The target is a YlbF family regulator from Clostridiaceae, possibly a single domain of the protein. The site is a helical surface that mixes hydrophobic patches with polar and charged side chains, and the binder is a nanobody, numbered sequentially along its chain.

Target sequence: MSIGRQVVQQIINTREFMELKDAQRNLNNYPKIKQEVEVFQKKQNEIMSKSSSPQEAEQKLRSLTNEFRNLSQYPEVQKMIKAGERFNKMMQNIYKEINEGLASYLKG

Starting nanobody: DVQLVESGGGLVQPGGSLRLSCAASESILRLSAMAWYRQGPGEQRELVAVISSSGITIYADSVKGRFTISRDNAKNMVYLLMSNLRPEDTAVYYCNRVGGSPWGQGTQVTVSS

The predicted pose of the binder on its target:
């Protein structure tokens, strides 16, 4: 098993990864809410890609934000976002430890 | 209930660089497009740069090639790297979710020789 695959095995057994997976699975039980999140992000990217000026993009994004203003109030969306934040924080700490550890050995 | 705290402004010479930071209090902003705006003396607030939740960026023509907007969703941070600053870049800089309110206090950038 490669070093990368060994790291994956360790990460998938963390509480942070298990909570992220559970939040994703929970969102699958709410297909209309899941679709609403996906539509919101797809439309956001379309506006960014297709607008001819930043003013056009900002105006359209403002309207989009208002159209989807209740998205953040769904408990299922909040759970997913919080789980993602915790997982990303764990990954940042892992990368920091690796970088600092390797730098220490390279100095000596 | 979202709070935004801008920082990193200051006094710089023309041609100098600054990095502005925007700290958001809520993780929910990770789904949102974020933008930097600025307001010069006696002027209306104007758009500087926009970044989508996935990292797609658009810039005002006046800053294109000199400014870089970026985000770190793990830290709930948005940044504006400003290079080759000019006196006309002097303003209070604000970040916000596009379509969001309220505004933070902003951070002052002053470019003078």

At the start, the nanobody's CDR1 lies against target Gln44, Ser72, Ile81 and Glu85, CDR2 covers Gln44, Asn45, Met48 and Pro54, and CDR3 meets Glu58, Leu61, Arg62 and Thr65. Framework residues add hydrogen bonds to target Glu58, Glu85 and Gln92.

All structures and outcomes here come from computation, and none from experiment. Each candidate carries mutations in the nanobody and is compared with its parent, the best design up to that point.

The first candidate combines R30G, I56G and G99S. In the parent, Arg30 hydrogen-bonds to the backbone of target Ile81 and rests on Glu85, Ile56 covers target Asn45 and Met48, and Gly99 grazes target Arg62. The predicted effect is negative, and the parent stays. Ser99 reaches target Thr65, but the new glycines make little contact, and binder Ile28 loses target Ser72 and Ile81. Lost packing is a plausible cause, though no single mutation can be blamed.

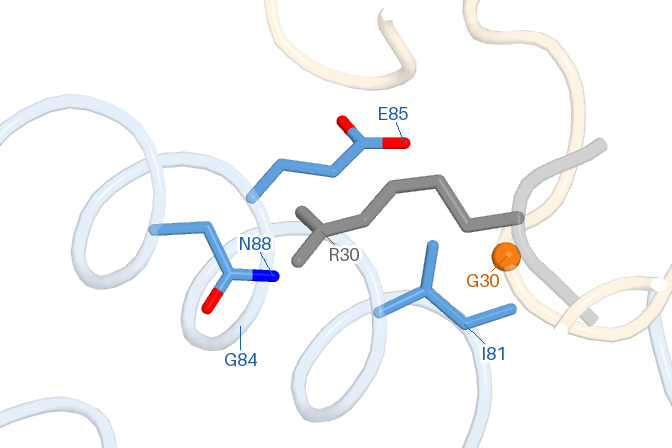
R30G near target Ile81, Gly84, Glu85 and Asn88, with the old side chain gray, the new one orange and target residues blue. Throughout, dashed lines are the polar contacts of just the one model drawn; the description keeps to bonds found in a majority of the models.

G99F alone replaces the CDR3 glycine that skims target Arg62. It is predicted to impair binding severely, and the model cannot place the nanobody reliably. The loop may lack room for a ring, or need glycine's backbone freedom.

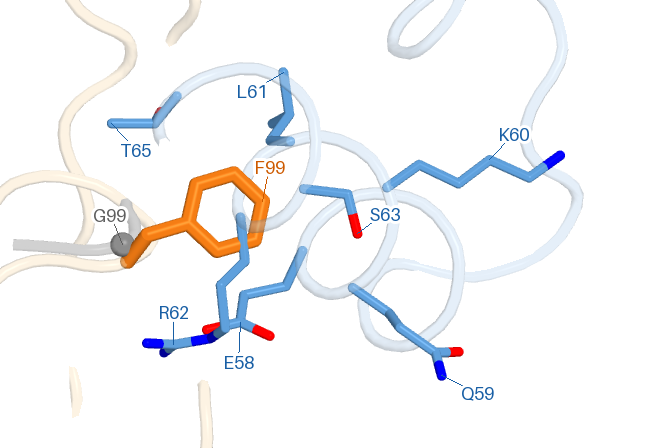
G99F laid onto the parent's pose, near target Glu58, Leu61, Arg62 and Thr65.

I58T changes a CDR2 isoleucine that sits on target Met48 and Pro54. This candidate is more likely to bind, by the model, and becomes the parent. Threonine, also branched but smaller and more polar, keeps both partners. Elsewhere, contacts with target Gln44 thin out and binder Arg30 loses its hydrogen bond, so the contacts do not explain the gain.

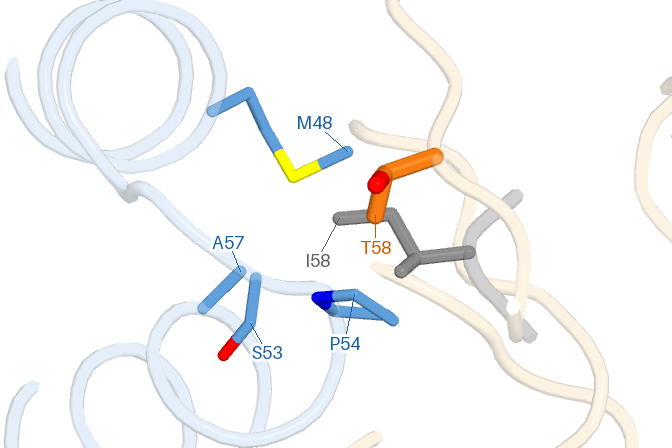
I58T beside target Met48, Pro54 and Ala57.

R30S, I56E and T57V come together. Arg30 now only brushes target Gly84 and Asn88, Ile56 lies on target Asn45 and Met48, and Thr57 hardly reaches Met48. The predicted effect is positive, and all three are carried forward. Glu56 keeps target Met48, while Ser30 and Val57 stay peripheral. Glutamate may suit a partly exposed position, packing with its carbon stem while its charge faces water, but the credit cannot be divided.

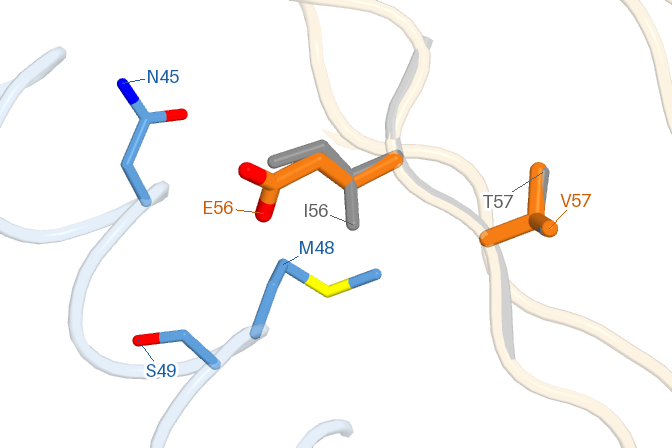
I56E and T57V near target Asn45, Met48 and Ser49, with the old binder laid onto the new pose.

V57Q alters a valine in only glancing contact with target Met48. Predicted binding is essentially unchanged, so Val57 stays. Glutamine is just as marginal, suggesting that this side chain contributes little to the interface.

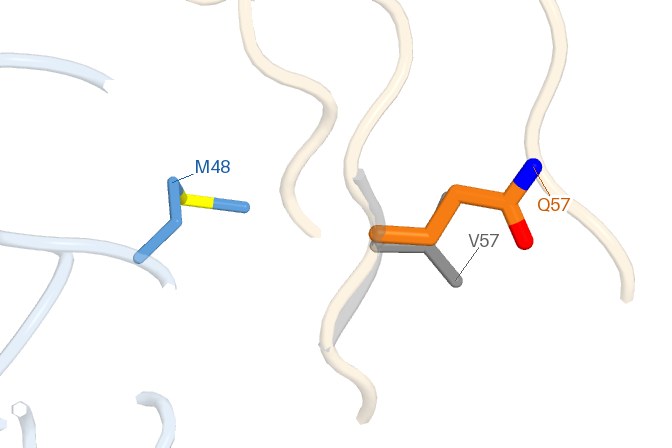
V57Q beside target Met48.

A33V enlarges a CDR1 alanine that rests on target Leu61. By the model, the candidate is much less likely to bind. Valine touches target Gln44 as well as Leu61, but binder Ile28 loses target Ser72, binder Ser53 loses a hydrogen bond to target Gln41, and binder Arg97 leaves target Thr65. The extra bulk probably wedges the surfaces apart.

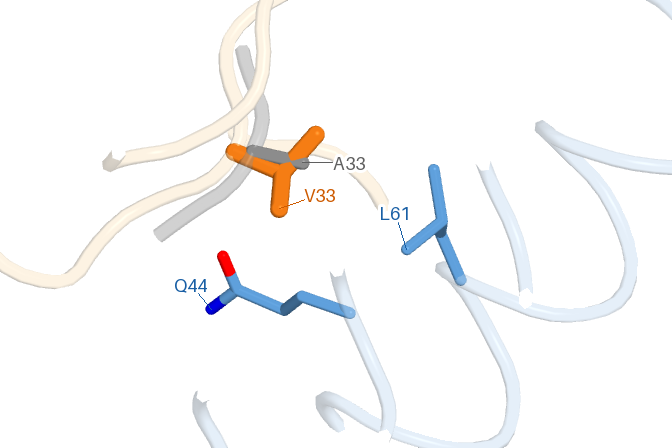
A33V with target Gln44 and Leu61.

L31S replaces a CDR1 leucine that packs against target Ile81 and hydrogen-bonds through its backbone to target Gln44. The predicted effect is strongly negative, with no dependable pose. Serine could still offer the backbone bond, so the likelier loss is leucine's hydrophobic packing.

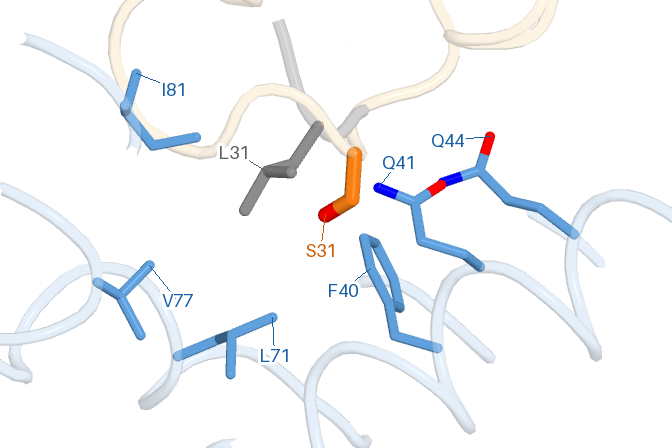
L31S laid onto the parent's pose, near target Phe40, Gln44, Leu71 and Ile81.

V98A trims a CDR3 valine that contacts target Glu58, Leu61 and Arg62, with a backbone hydrogen bond to Thr65. This mutation is predicted to impair binding and is dropped. Alanine keeps Leu61 and the hydrogen bond but falls short of Glu58 and Arg62. Valine's methyl groups probably help by packing against the carbon stems of those charged residues.

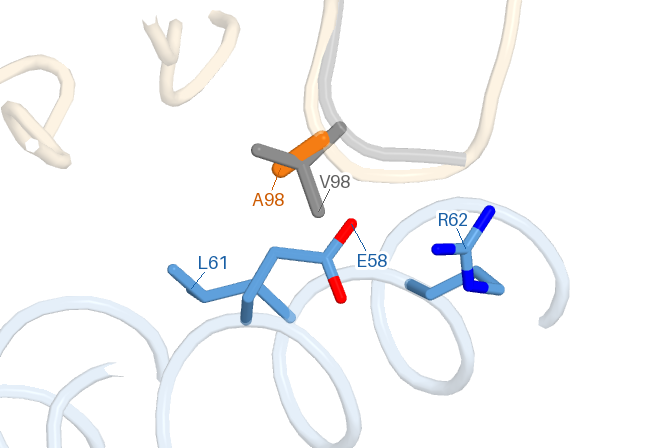
V98A with target Glu58, Leu61 and Arg62.

Another candidate joins I28Q, S30E and S52A. Ile28 sits on target Ser72 and Ile81, Ser30 grazes Ile81, and Ser52 lies against target Met48. The model rates it far less likely to bind. Ala52 adds target Gln44, but Gln28 gives up Ile81, and Glu30, although it packs on Ile81 and Gly84, brings its negative charge close to target Glu85. Repulsion and lost hydrophobic contact may both contribute.

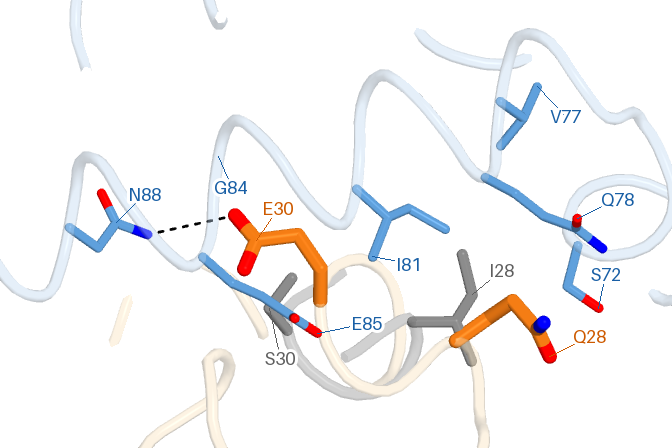
I28Q and S30E near target Ser72, Ile81, Gly84 and Glu85.

S54I replaces a CDR2 serine that hydrogen-bonds to target Asn45. The predicted effect is neutral, and serine stays. Isoleucine packs against Asn45 instead, while binder Thr58 slips off target Met48. The hydrogen bond appears replaceable, as is common where water competes for polar groups.

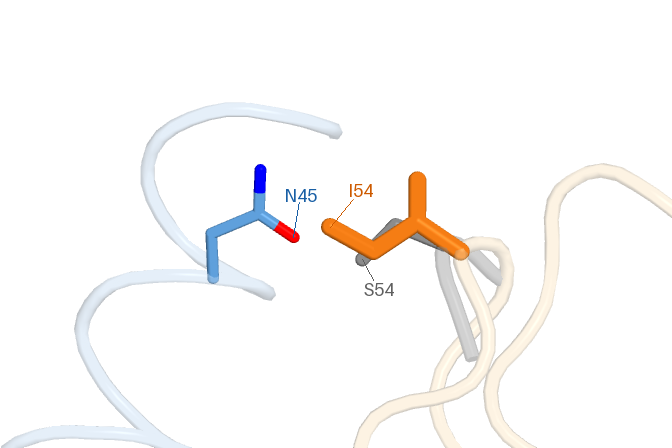
S54I beside target Asn45.

L31K, E56W and Y59L are tried together. Leu31 holds target Ile81 and Gln44, Glu56 lies on target Met48, and Tyr59 skims target Pro54. The combination is predicted to impair binding and is not kept. The nanobody adopts a different pose: Lys31 has no consistent partner, Leu59 grazes Met48, and Trp56 settles among target residues including Phe40, Leu71, Val77 and Ile81. Tryptophan seems to take over the hydrophobic patch that leucine vacates, without making up for the original arrangement.

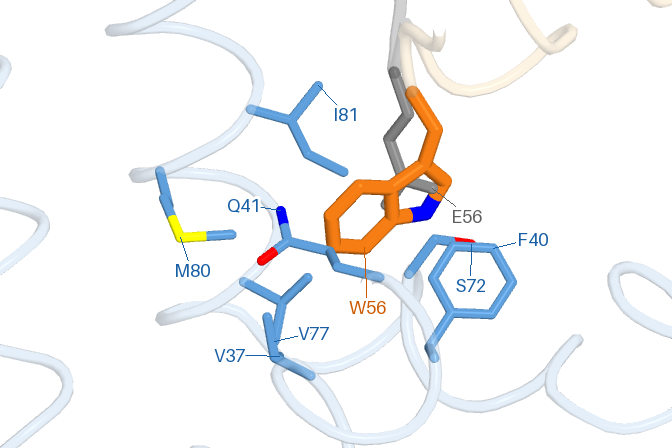
E56W near target Val37, Phe40, Val77, Met80 and Ile81, with the old binder laid onto the new pose.

I28V shortens the isoleucine on target Ser72 and Ile81. The model sees no real change in the likelihood of binding, and Ile28 remains. Valine keeps both contacts, so a smaller branched hydrophobe appears sufficient.

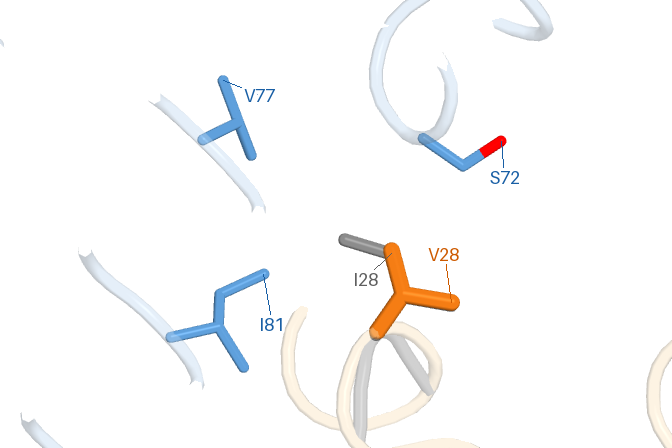
I28V with target Ser72, Val77 and Ile81.

T58I restores the starting residue where threonine now touches target Met48 and Pro54. Predicted binding holds about level, so Thr58 is retained. Isoleucine meets the same partners. Threonine's earlier advantage may therefore depend on its neighbors, since binder positions 56 and 57 have changed in the meantime.

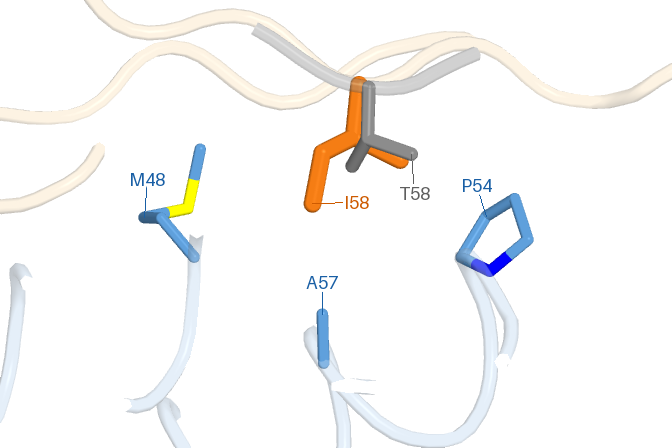
T58I beside target Met48, Pro54 and Ala57.

I28L, L31N and S52T alter the residues on target Ser72 and Ile81, on Ile81 and Gln44, and on Met48, respectively. Their predicted effect is sharply negative, and no trustworthy pose emerges. The polar residue at 31 is the main suspect, given L31S, but the other mutations are not tested alone.

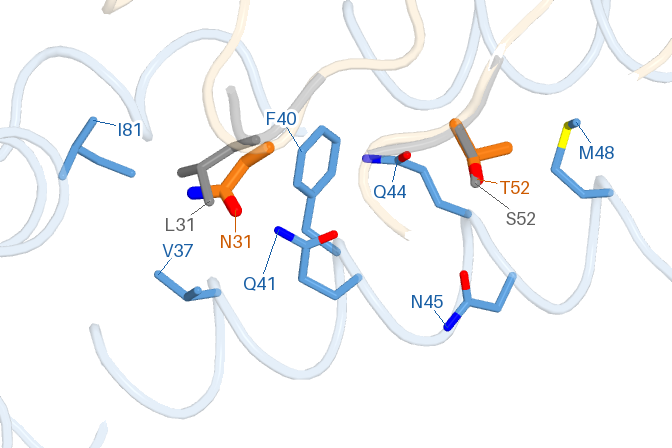
L31N and S52T laid onto the parent's pose, near target Phe40, Gln44, Met48 and Ile81.

L31T, V50H and S54T change the leucine at target Ile81 and Gln44, a valine on target Met48, and the serine bonded to target Asn45. This candidate is much less likely to bind, by the model, which settles on no clear placement. Position 54 has already accepted isoleucine, so losing Leu31 or crowding Met48 with histidine is the more plausible cause.

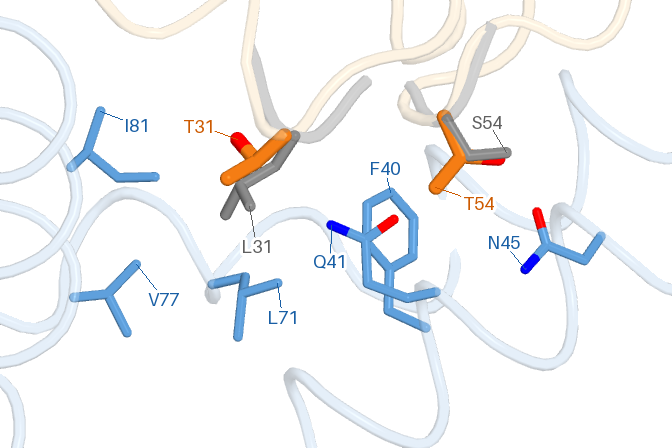
L31T and S54T laid onto the parent's pose, near target Phe40, Asn45, Leu71 and Ile81.

A33Q puts a long polar side chain in place of the alanine on target Leu61. It is predicted to impair binding greatly, and the pose becomes uncertain. Valine and glutamine differ in chemistry but both exceed alanine in size, which points to a shortage of space.

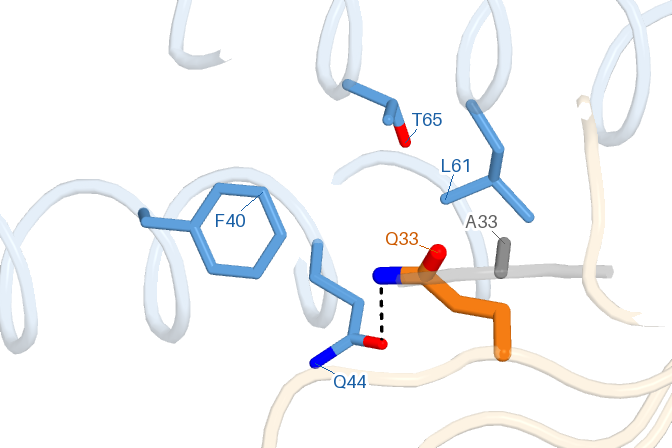
A33Q with target Phe40, Gln44, Leu61 and Thr65.

L31R, by itself, replaces the leucine that meets target Ile81 and Gln44. The predicted effect is heavily negative, with no reliable complex. Arginine has ample length, but its charge probably suits this hydrophobic patch poorly. Every replacement tried here is polar or charged, and each belongs to a candidate predicted to bind less well.

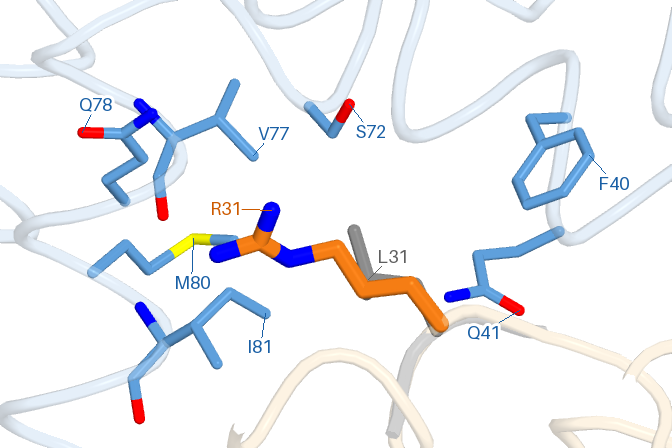
L31R laid onto the parent's pose, near target Phe40, Val77, Met80 and Ile81.

S32W replaces a CDR1 serine that makes only faint contact with target Gln44. The mutation is predicted to improve binding, and this candidate becomes the parent. Tryptophan packs against target Phe40 and Thr65, and binder Leu31 gains target Ser72, although binder Thr58 loses target Met48. The indole ring likely fills space that serine left empty, covering an aromatic surface on the target.

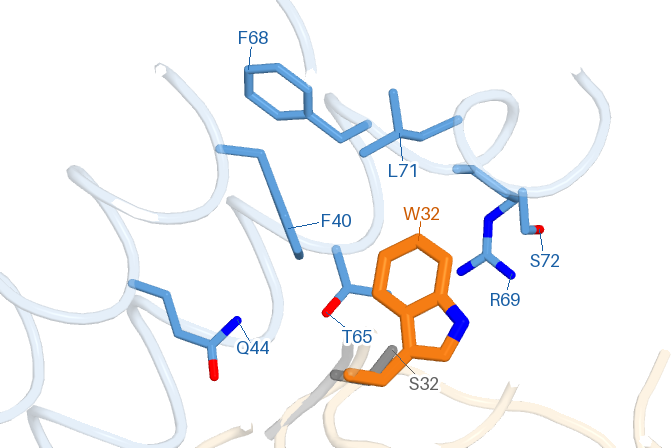
S32W among target Phe40, Gln44, Thr65, Phe68 and Leu71.

Y59R changes a CDR2 tyrosine at the fringe of target Pro54. The predicted effect is negligible, and Tyr59 stays. Arginine is equally remote, so the target probably senses little of this side chain.

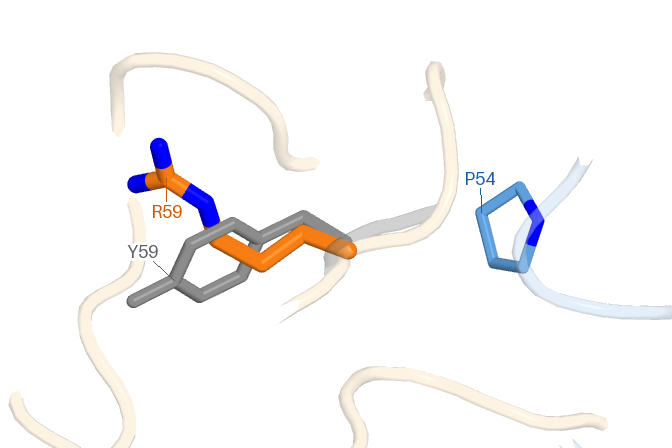
Y59R beside target Pro54.

The best design overall carries R30S, S32W, I56E, T57V and I58T. By the model, it is far more likely to bind than the starting nanobody, and its interface is predicted with confidence.

Final nanobody: DVQLVESGGGLVQPGGSLRLSCAASESILSLWAMAWYRQGPGEQRELVAVISSSGEVTYADSVKGRFTISRDNAKNMVYLLMSNLRPEDTAVYYCNRVGGSPWGQGTQVTVSS

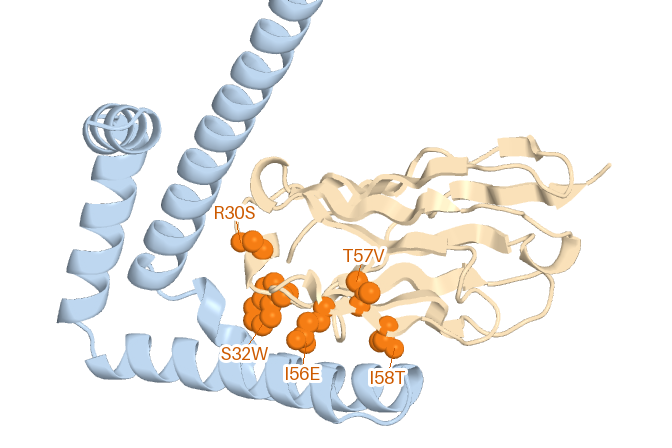
The final complex, with the target pale blue, the binder pale orange and side chains that differ from the start as orange spheres.

For this target, the predictions favor a hydrophobic CDR1: Leu31 against target Phe40, Leu71, Ser72 and Ile81, a large aromatic at 32 against target Phe40 and Thr65, and isoleucine or valine at 28 against target Ser72 and Ile81. Binder position 33 should stay as small as alanine over target Leu61. In CDR3, they favor Val98 across target Glu58, Leu61 and Arg62, followed by glycine.

Binder Val50, Ser52 and Glu56 cover target Met48, and Thr58 sits on target Pro54. Hydrogen bonds from binder Tyr37 to target Glu58, binder Ser53 to target Gln44 and binder Asp72 to target Gln92 persist, though no mutation tests their worth. Binder positions 54, 57, 58 and 59 accept the polar and hydrophobic alternatives tried singly.

The predictions argue against polar or charged residues at binder position 31, added bulk at 33, a large ring at 99 and trimming 98 to alanine. More tentatively, since the evidence comes from combined mutations, they disfavor an acid at 30 beside target Glu85 and stripping positions 30 and 56 to glycine.